# Changing a minibinder against a BadM/Rrf2 family regulator

The target is a BadM/Rrf2 family transcriptional regulator from Bacteroidia: MHQVLITFVESKKSTTLFTKETEYALRSLVYIQAQNLNGRKPGVVEISREIESPQFFTAKILHRLVKMGFVDSMKGKNGGFYFDPDKPDLPLKDFITAIEGEKLFSGCGFGLKQCDEDNPCPLHDHYAPIRHALNELTTNQTIQSLAKKAMHGDAIIGLI

The starting design is a 93-residue minibinder: NPSEEEEQEELDEMLDLFIEIDDLFEEIRDRLDAEPDEEAERILEEFKRERAERMREYQAVVERNDARERRALIRSLAELKSRVRRLLRRLSQ

The predicted pose of the binder on its target:
Amino acid sequence: MHQVLITFVESKKSTTLFTKETEYALRSLVYIQAQNLNGRKPGVVEISREIESPQFFTAKILHRLVKMGFVDSMKGKNGGFYFDPDKPDLPLKDFITAIEGEKLFSGCGFGLKQCDEDNPCPLHDHYAPIRHALNELTTNQTIQSLAKKAMHGDAIIGLI
Amino acid sequence: NPSEEEEQEELDEMLDLFIEIDDLFEEIRDRLDAEPDEEAERILEEFKRERAERMREYQAVVERNDARERRALIRSLAELKSRVRRLLRRLSQ
Repeated sequence: MHQVLITFVESKKSTTLFTKETEYALRSLVYIQAQNLNGRKPGVVEISREIESPQFFTAKILHRLVKMGFVDSMKGKNGGFYFDPDKPDLPLKDFITAIEGEKLFSGCGFGLKQCDEDNPCPLHDHYAPIRHALNELTTNQTIQSLAKKAMHGDAIIGLI
Repeated sequence: NPSEEEEQEELDEMLDLFIEIDDLFEEIRDRLDAEPDEEAERILEEFKRERAERMREYQAVVERNDARERRALIRSLAELKSRVRRLLRRLSQ
């Protein structure tokens, strides 16, 4: 039992559904919100350190997220990145769709244009449930809900 | 720690300047794709070489953690940004 649990945890740790850019972007946004809830606006250097990502790569990711309207930035002494509390929470699905594209949630795992329940590809029976599970996972979560979990010690967003 | 906060703010400023310079390069590239200009191409390539050199300096400055070097690099990046912006303005006339 103990060995099975250890192996299962290690397998989950090594598996990623998303690109490296998406992983770092997600961790950056969750960290920003957690700090914003403590009255702080973290900058690129602090964020890159906490998510263990290269500084310029982090800078480019954050710049892109600002251009997409997912996070705001403020220059100057008390500046940094922040979520405007007057804006709606950022749904996890919207964030992932913007970076990874729509096909992650609605596309065919085999690449056919017309793959559906009525015209299944060879992978349909295996991929459709995965796609549906991914949709469910991301529909009810926001960046802000994930940040609350991280603040309460219920989850981690990086290793130091 | 005020000293550590100043270091992070200065590094953040340098990173922001690099991003802004890259944005200006993209705007200039768009203009040159629409209306070719051989002299502007040469100048843009010179600016890109300067930007690459500033990035190598950034990496060294981070390792040495010297406040004078950070501030000097910020000034150098701001000057480069200004010159790149002037090229964009000339192409917009």

The site on the target is largely helical, offering hydrophobic surface at Val44, Val45, Phe56 and Ala59, polar groups at Gln55 and His63, and positive charge at Lys60, Lys67, Lys75 and Lys77. The binder meets it mainly with helix 1, supported by helix 2.

All structures and outcomes here are predictions from a structural model, plausible but unverified by experiment. Each step changes the template, meaning the best design so far.

Step 1. D12N and L15F alter helix 1. Asp12 rests against target Gly43, Val44 and Val45 and hydrogen-bonds to both valines' backbone, while Leu15 touches target Val44 and Phe56. The predicted verdict is an impaired binder, so the template stays. Asn12 only grazes its neighbors, and Phe15 trades target Phe56 for Gln55 and Ala59. The larger ring may pry position 12 from its hydrogen bonds, but the two changes are not tested separately.

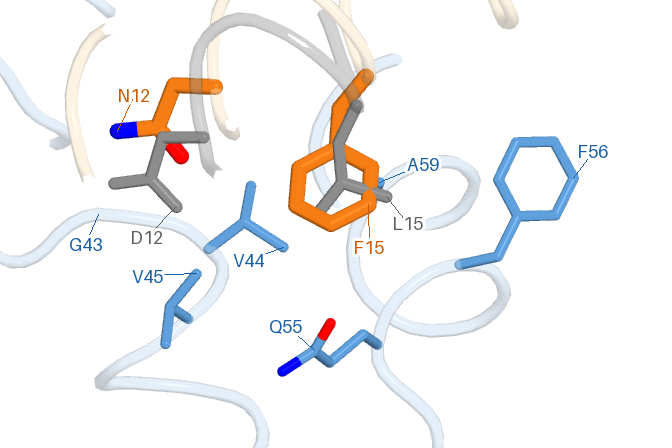
L15F and D12N near target Val44, Val45 and Phe56, with old side chains gray, new ones orange and target residues blue. In every panel, a dashed line is a polar contact in that particular model; the text goes by what most predictions agree on, which may be fewer bonds.

Step 2. Q8Y and D12M replace Gln8, which lies against target Val45, and the hydrogen-bonding Asp12. The variant is expected to bind far less avidly than the template and is dropped. It has no reliable placement on the target. Methionine cannot reproduce aspartate's hydrogen bonds, a plausible cause, though the bulky tyrosine may also interfere.

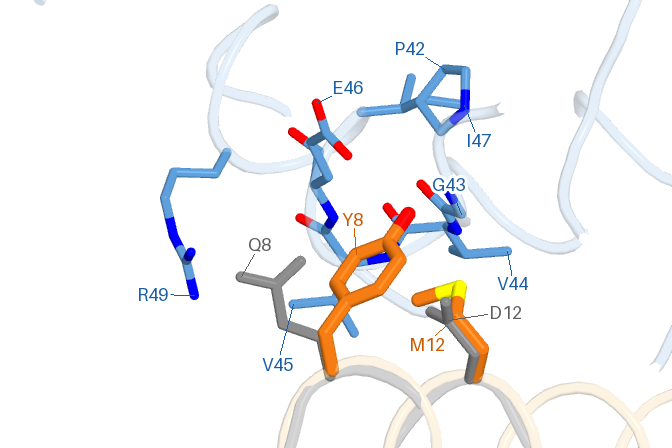
Q8Y and D12M overlaid on the earlier pose, near target Gly43, Val44 and Val45.

Step 3. F18G and I19L change two neighbors that touch target Phe56; Ile19 also reaches target Ala59, Lys60 and His63. This variant is predicted to be a much weaker binder and is set aside. Its bound arrangement is uncertain. Glycine removes an aromatic contact and tends to loosen helices, either of which could explain the loss, although leucine's different shape may contribute.

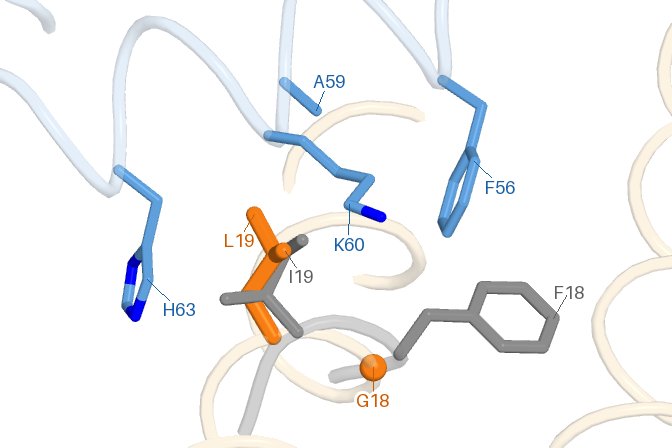
I19L and F18G beside target Phe56, Ala59, Lys60 and His63.

Step 4. F18Y, I19F and Y58I alter the same pair at target Phe56, plus Tyr58 on helix 2, which hydrogen-bonds to target Gln55. Introduced into the template, they produce a large loss in modelled binding and are discarded. No trustworthy pose emerges. Isoleucine cannot make tyrosine's hydrogen bond, and the enlarged pair may crowd the interface.

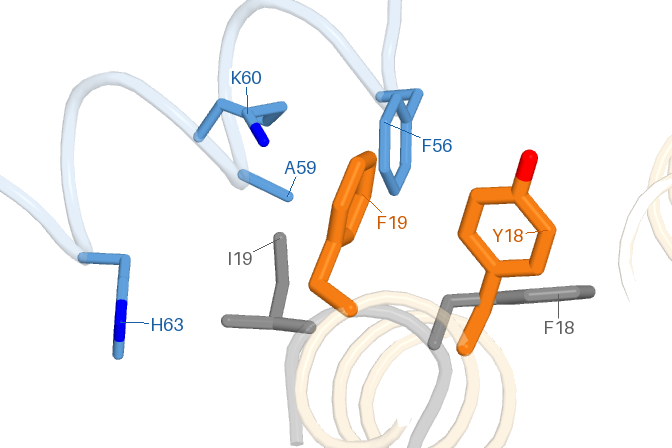
I19F and F18Y overlaid on the earlier pose, near target Phe56, Ala59 and His63.

Step 5. L15T, D16E and E20Q replace the leucine touching target Val44 and Phe56 and two acids that form salt bridges with target Lys75. The computed strength of binding shrinks sharply, and the template stands. The new contacts cannot be read with confidence. Threonine, short and polar, probably covers the hydrophobic patch poorly, but the other changes may share the cost.

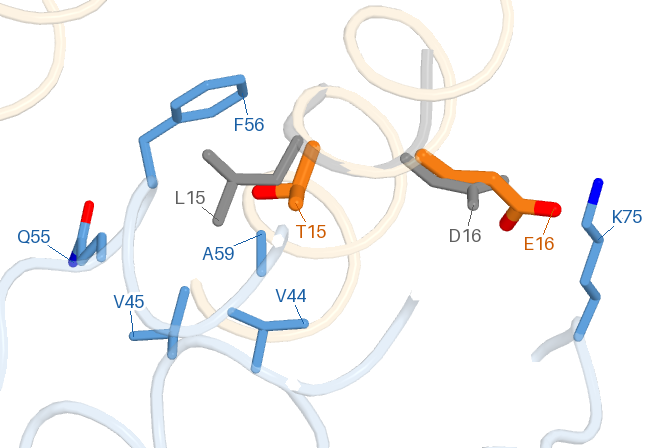
L15T and D16E overlaid on the earlier pose, near target Val44, Phe56 and Lys75.

Step 6. E20Q and A52H change Glu20, paired with target Lys75, and Ala52 on helix 2, which has no stable target contact. There is reason to expect stronger binding, and both changes enter the template. Gln20 merely brushes target Lys75, and His52 finds no lasting partner. The salt bridge appears dispensable, but the contacts do not explain the gain.

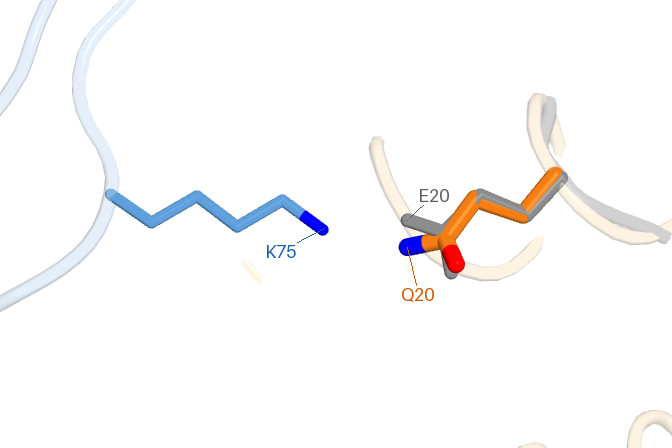
E20Q beside target Lys75.

Step 7. E9D and L11V shorten Glu9, which grazes target Lys77, and Leu11, which leans on target Val45. The modelled verdict is an impaired binder, and the pair is not kept. Asp9 makes no consistent contact, while Val11 still meets target Val45. Valine may cover that residue less fully, and it suits a helix less well than leucine.

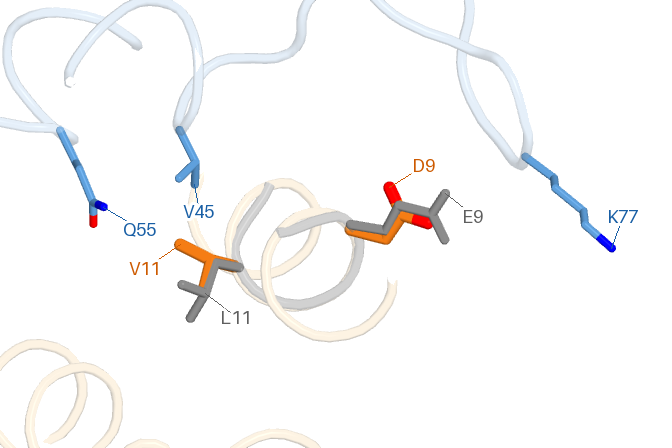
L11V and E9D with target Val45, Gln55 and Lys77.

Step 8. E9D and D12N change Glu9, at the edge of target Lys77, and Asp12, which touches target Gly43 and Val44 and bonds to the backbone of Val44 and Val45. The variant is predicted to bind more avidly and becomes the template. Asp9 still grazes the lysine. Asn12 keeps both hydrogen bonds and sits against target Gly43 and Val45, so a neutral amide can serve here. Neither change can take sole credit, but the result casts suspicion on L15F in step 1 and L11V in step 7.

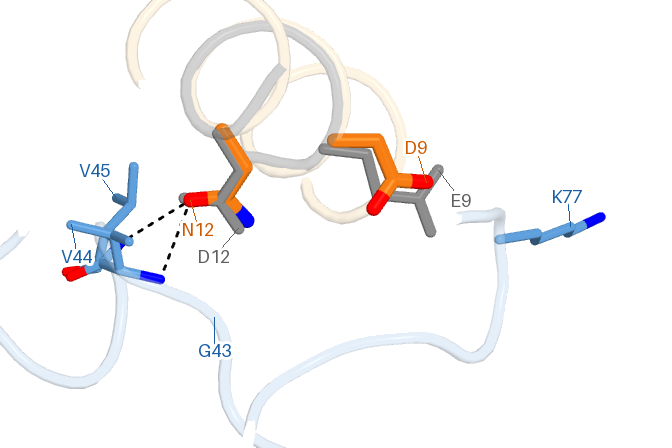
D12N and E9D with target Gly43, Val44, Val45 and Lys77.

Step 9. D9R, M55H and S82G span three helices. Asp9 skims target Lys77, Met55 touches target Phe56, and Ser82 has no regular target contact. The variant is predicted to be a weaker binder and is dropped. Arg9 now lies against target Lys77. Target Phe56 meets His55 and gains binder Tyr58, but loses binder Ile19 and Arg51. Like-charge repulsion, rearranged packing and a helix-loosening glycine are all possible causes.

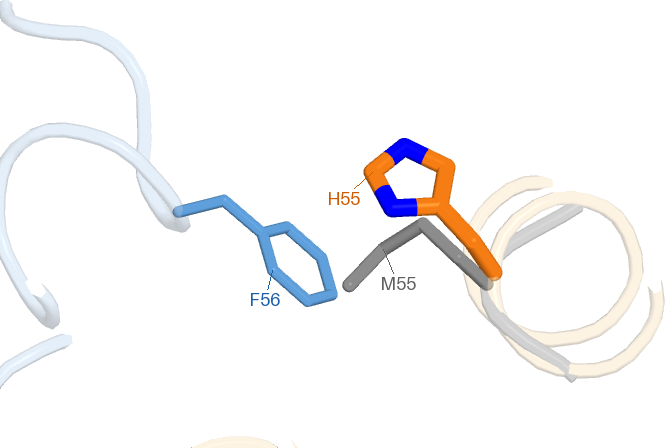
M55H beside target Phe56.

Step 10. I19A, K48V and R51F come together. Ile19 touches target Phe56, Ala59, Lys60 and His63; on helix 2, Arg51 touches target Phe56 and Lys48 has no firm contact. Introduced into the template, they produce a predicted gain in binding and are carried forward. The binder shifts, with Ala19 against target Ala59 and His63, and neither Val48 nor Phe51 steadily engaged. Tyr58 gains packing with target Phe56, and Asp23 with target Lys67, while losing its hydrogen bond to target His63. The small alanine may let helix 1 settle more favorably, though its effect is not isolated.

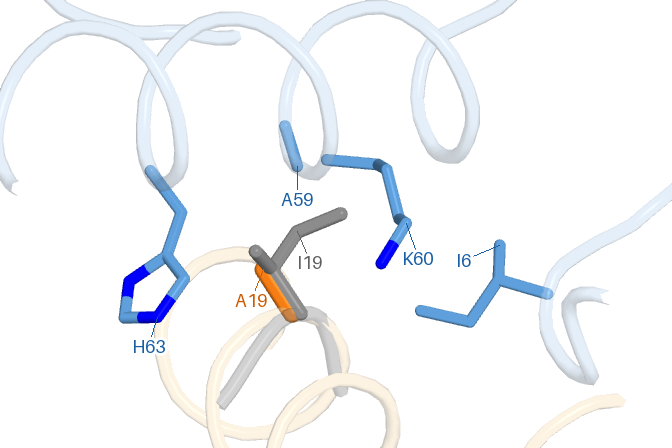
I19A, with the old binder overlaid on the new pose, near target Ala59, Lys60 and His63.

Step 11. D16M and M55H replace Asp16, now without a stable target partner, and Met55, which rests on target Phe56. The computed strength of binding persists at about the same level, and the template is unchanged. Met16 reaches target Val44, Ala59, His63 and Phe81, His55 stays on target Phe56, and the contacts of Ala19 and Asp23 reshuffle. Gains and losses may cancel: added contacts need not improve a design.

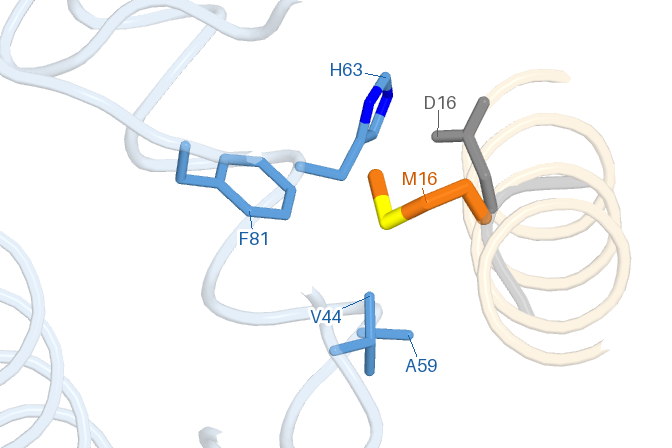
D16M among target Val44, Ala59, His63 and Phe81.

Step 12. Q8E and D22S change Gln8, lightly touching target Val45 and Arg49, and Asp22, salt-bridged to target Lys60. Binding is expected to be neither stronger nor weaker, so the template stays. Glu8 rests on target Val45 but approaches the like-charged target Glu46. Ser22 touches target Lys60 without the charge pairing. Better packing may offset poorer electrostatics.

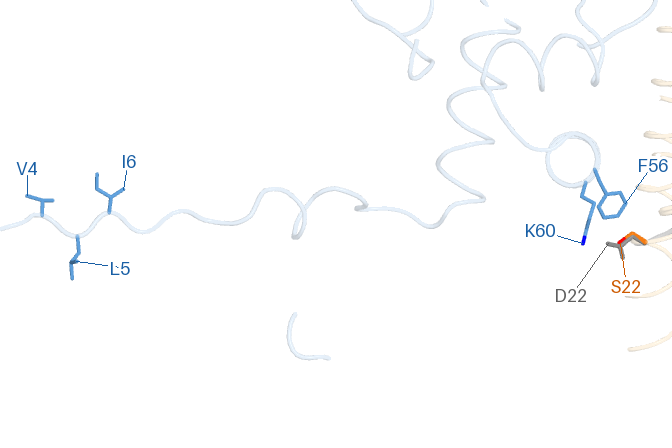
D22S near target Val4, Phe56 and Lys60.

Step 13. L15I and D23A replace Leu15, which contacts target Val44, Gln55 and Phe56, and Asp23, which touches target His63 and forms a salt bridge with Lys67. The predicted verdict is a severely impaired binder, and neither change is kept. The pose moves: Ile15 loses target Phe56, Leu11 loses target Val45, and Ala23 only skims target His63. Lost packing and the missing salt bridge probably outweigh new contacts made by Asn12 and Ala19.

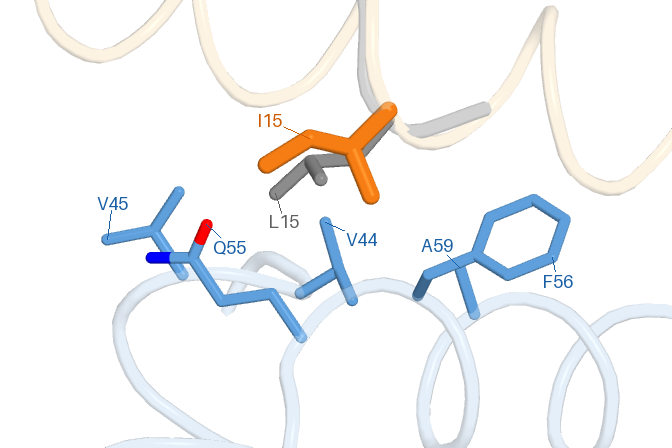
L15I near target Val44, Gln55 and Phe56.

Step 14. R29Q and F47Y change Arg29, which brushes the target's first three residues, and Phe47, which has no persistent target contact. The variant is expected to bind about as well as the template and is not adopted. Neither new side chain holds a contact, though Glu26 now meets target Val4. Both positions seem peripheral.

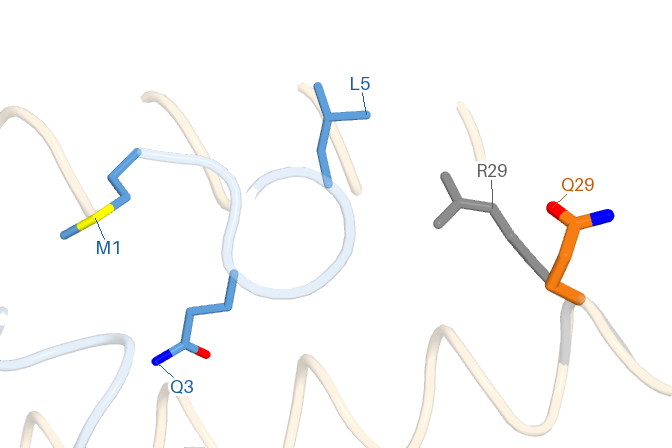
R29Q near target Met1, Gln3 and Leu5.

Step 15. L15W and D22K replace the leucine against target Val44, Gln55 and Phe56 and the aspartate paired with target Lys60. The variant is predicted to be a far weaker binder and is discarded. No dependable pose is found. Tryptophan may be too large for this space, and Lys22 may repel target Lys60.

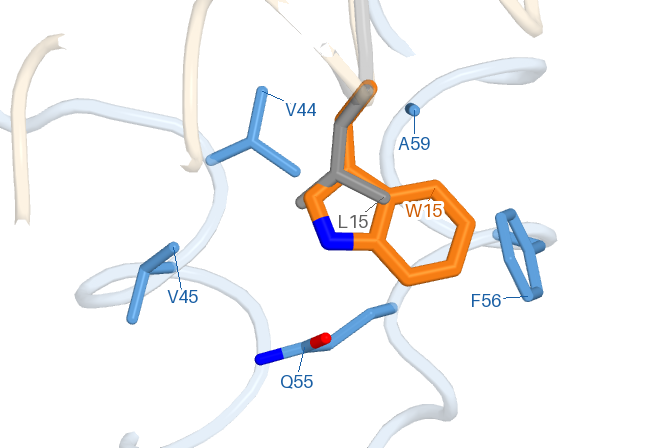
L15W overlaid on the earlier pose, near target Val44, Gln55 and Phe56.

The best design is the template from step 10, predicted to bind far better than the start. It carries E9D, D12N, I19A, E20Q, K48V, R51F and A52H: NPSEEEEQDELNEMLDLFAQIDDLFEEIRDRLDAEPDEEAERILEEFVREFHERMREYQAVVERNDARERRALIRSLAELKSRVRRLLRRLSQ

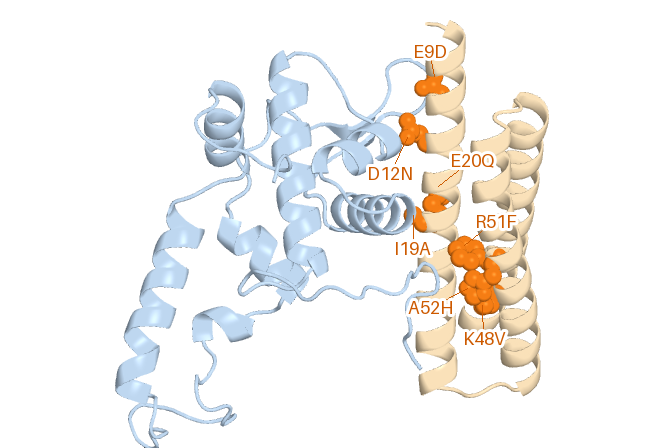
The final complex, with the target pale blue, the binder pale orange and side chains that differ from the start as orange spheres.

Against this target, the predictions favor a closely fitted hydrophobic face: Leu11 on target Val45, Leu15 against target Val44, Gln55 and Phe56, and Phe18, Met55 and Tyr58 around target Phe56. A small alanine fits at binder position 19, facing target Ala59 and His63.

They also favor polar anchors around that face. Binder position 12 suits a short hydrogen-bonding side chain, such as asparagine, for the backbone of target Val44 and Val45, while Tyr58 bonds to target Gln55. The acids Asp22 and Glu26 pair with target Lys60, and Asp23 with target Lys67.

Because every variant combines changes, the cautions are inferences. Every replacement of Leu15 accompanies a predicted loss. The predictions also argue against shortening Leu11, removing the hydrogen bonds at position 12, putting glycine at 18, enlarging 18 and 19 while replacing Tyr58, removing the acid at 23, or placing positive charge beside the target's lysines.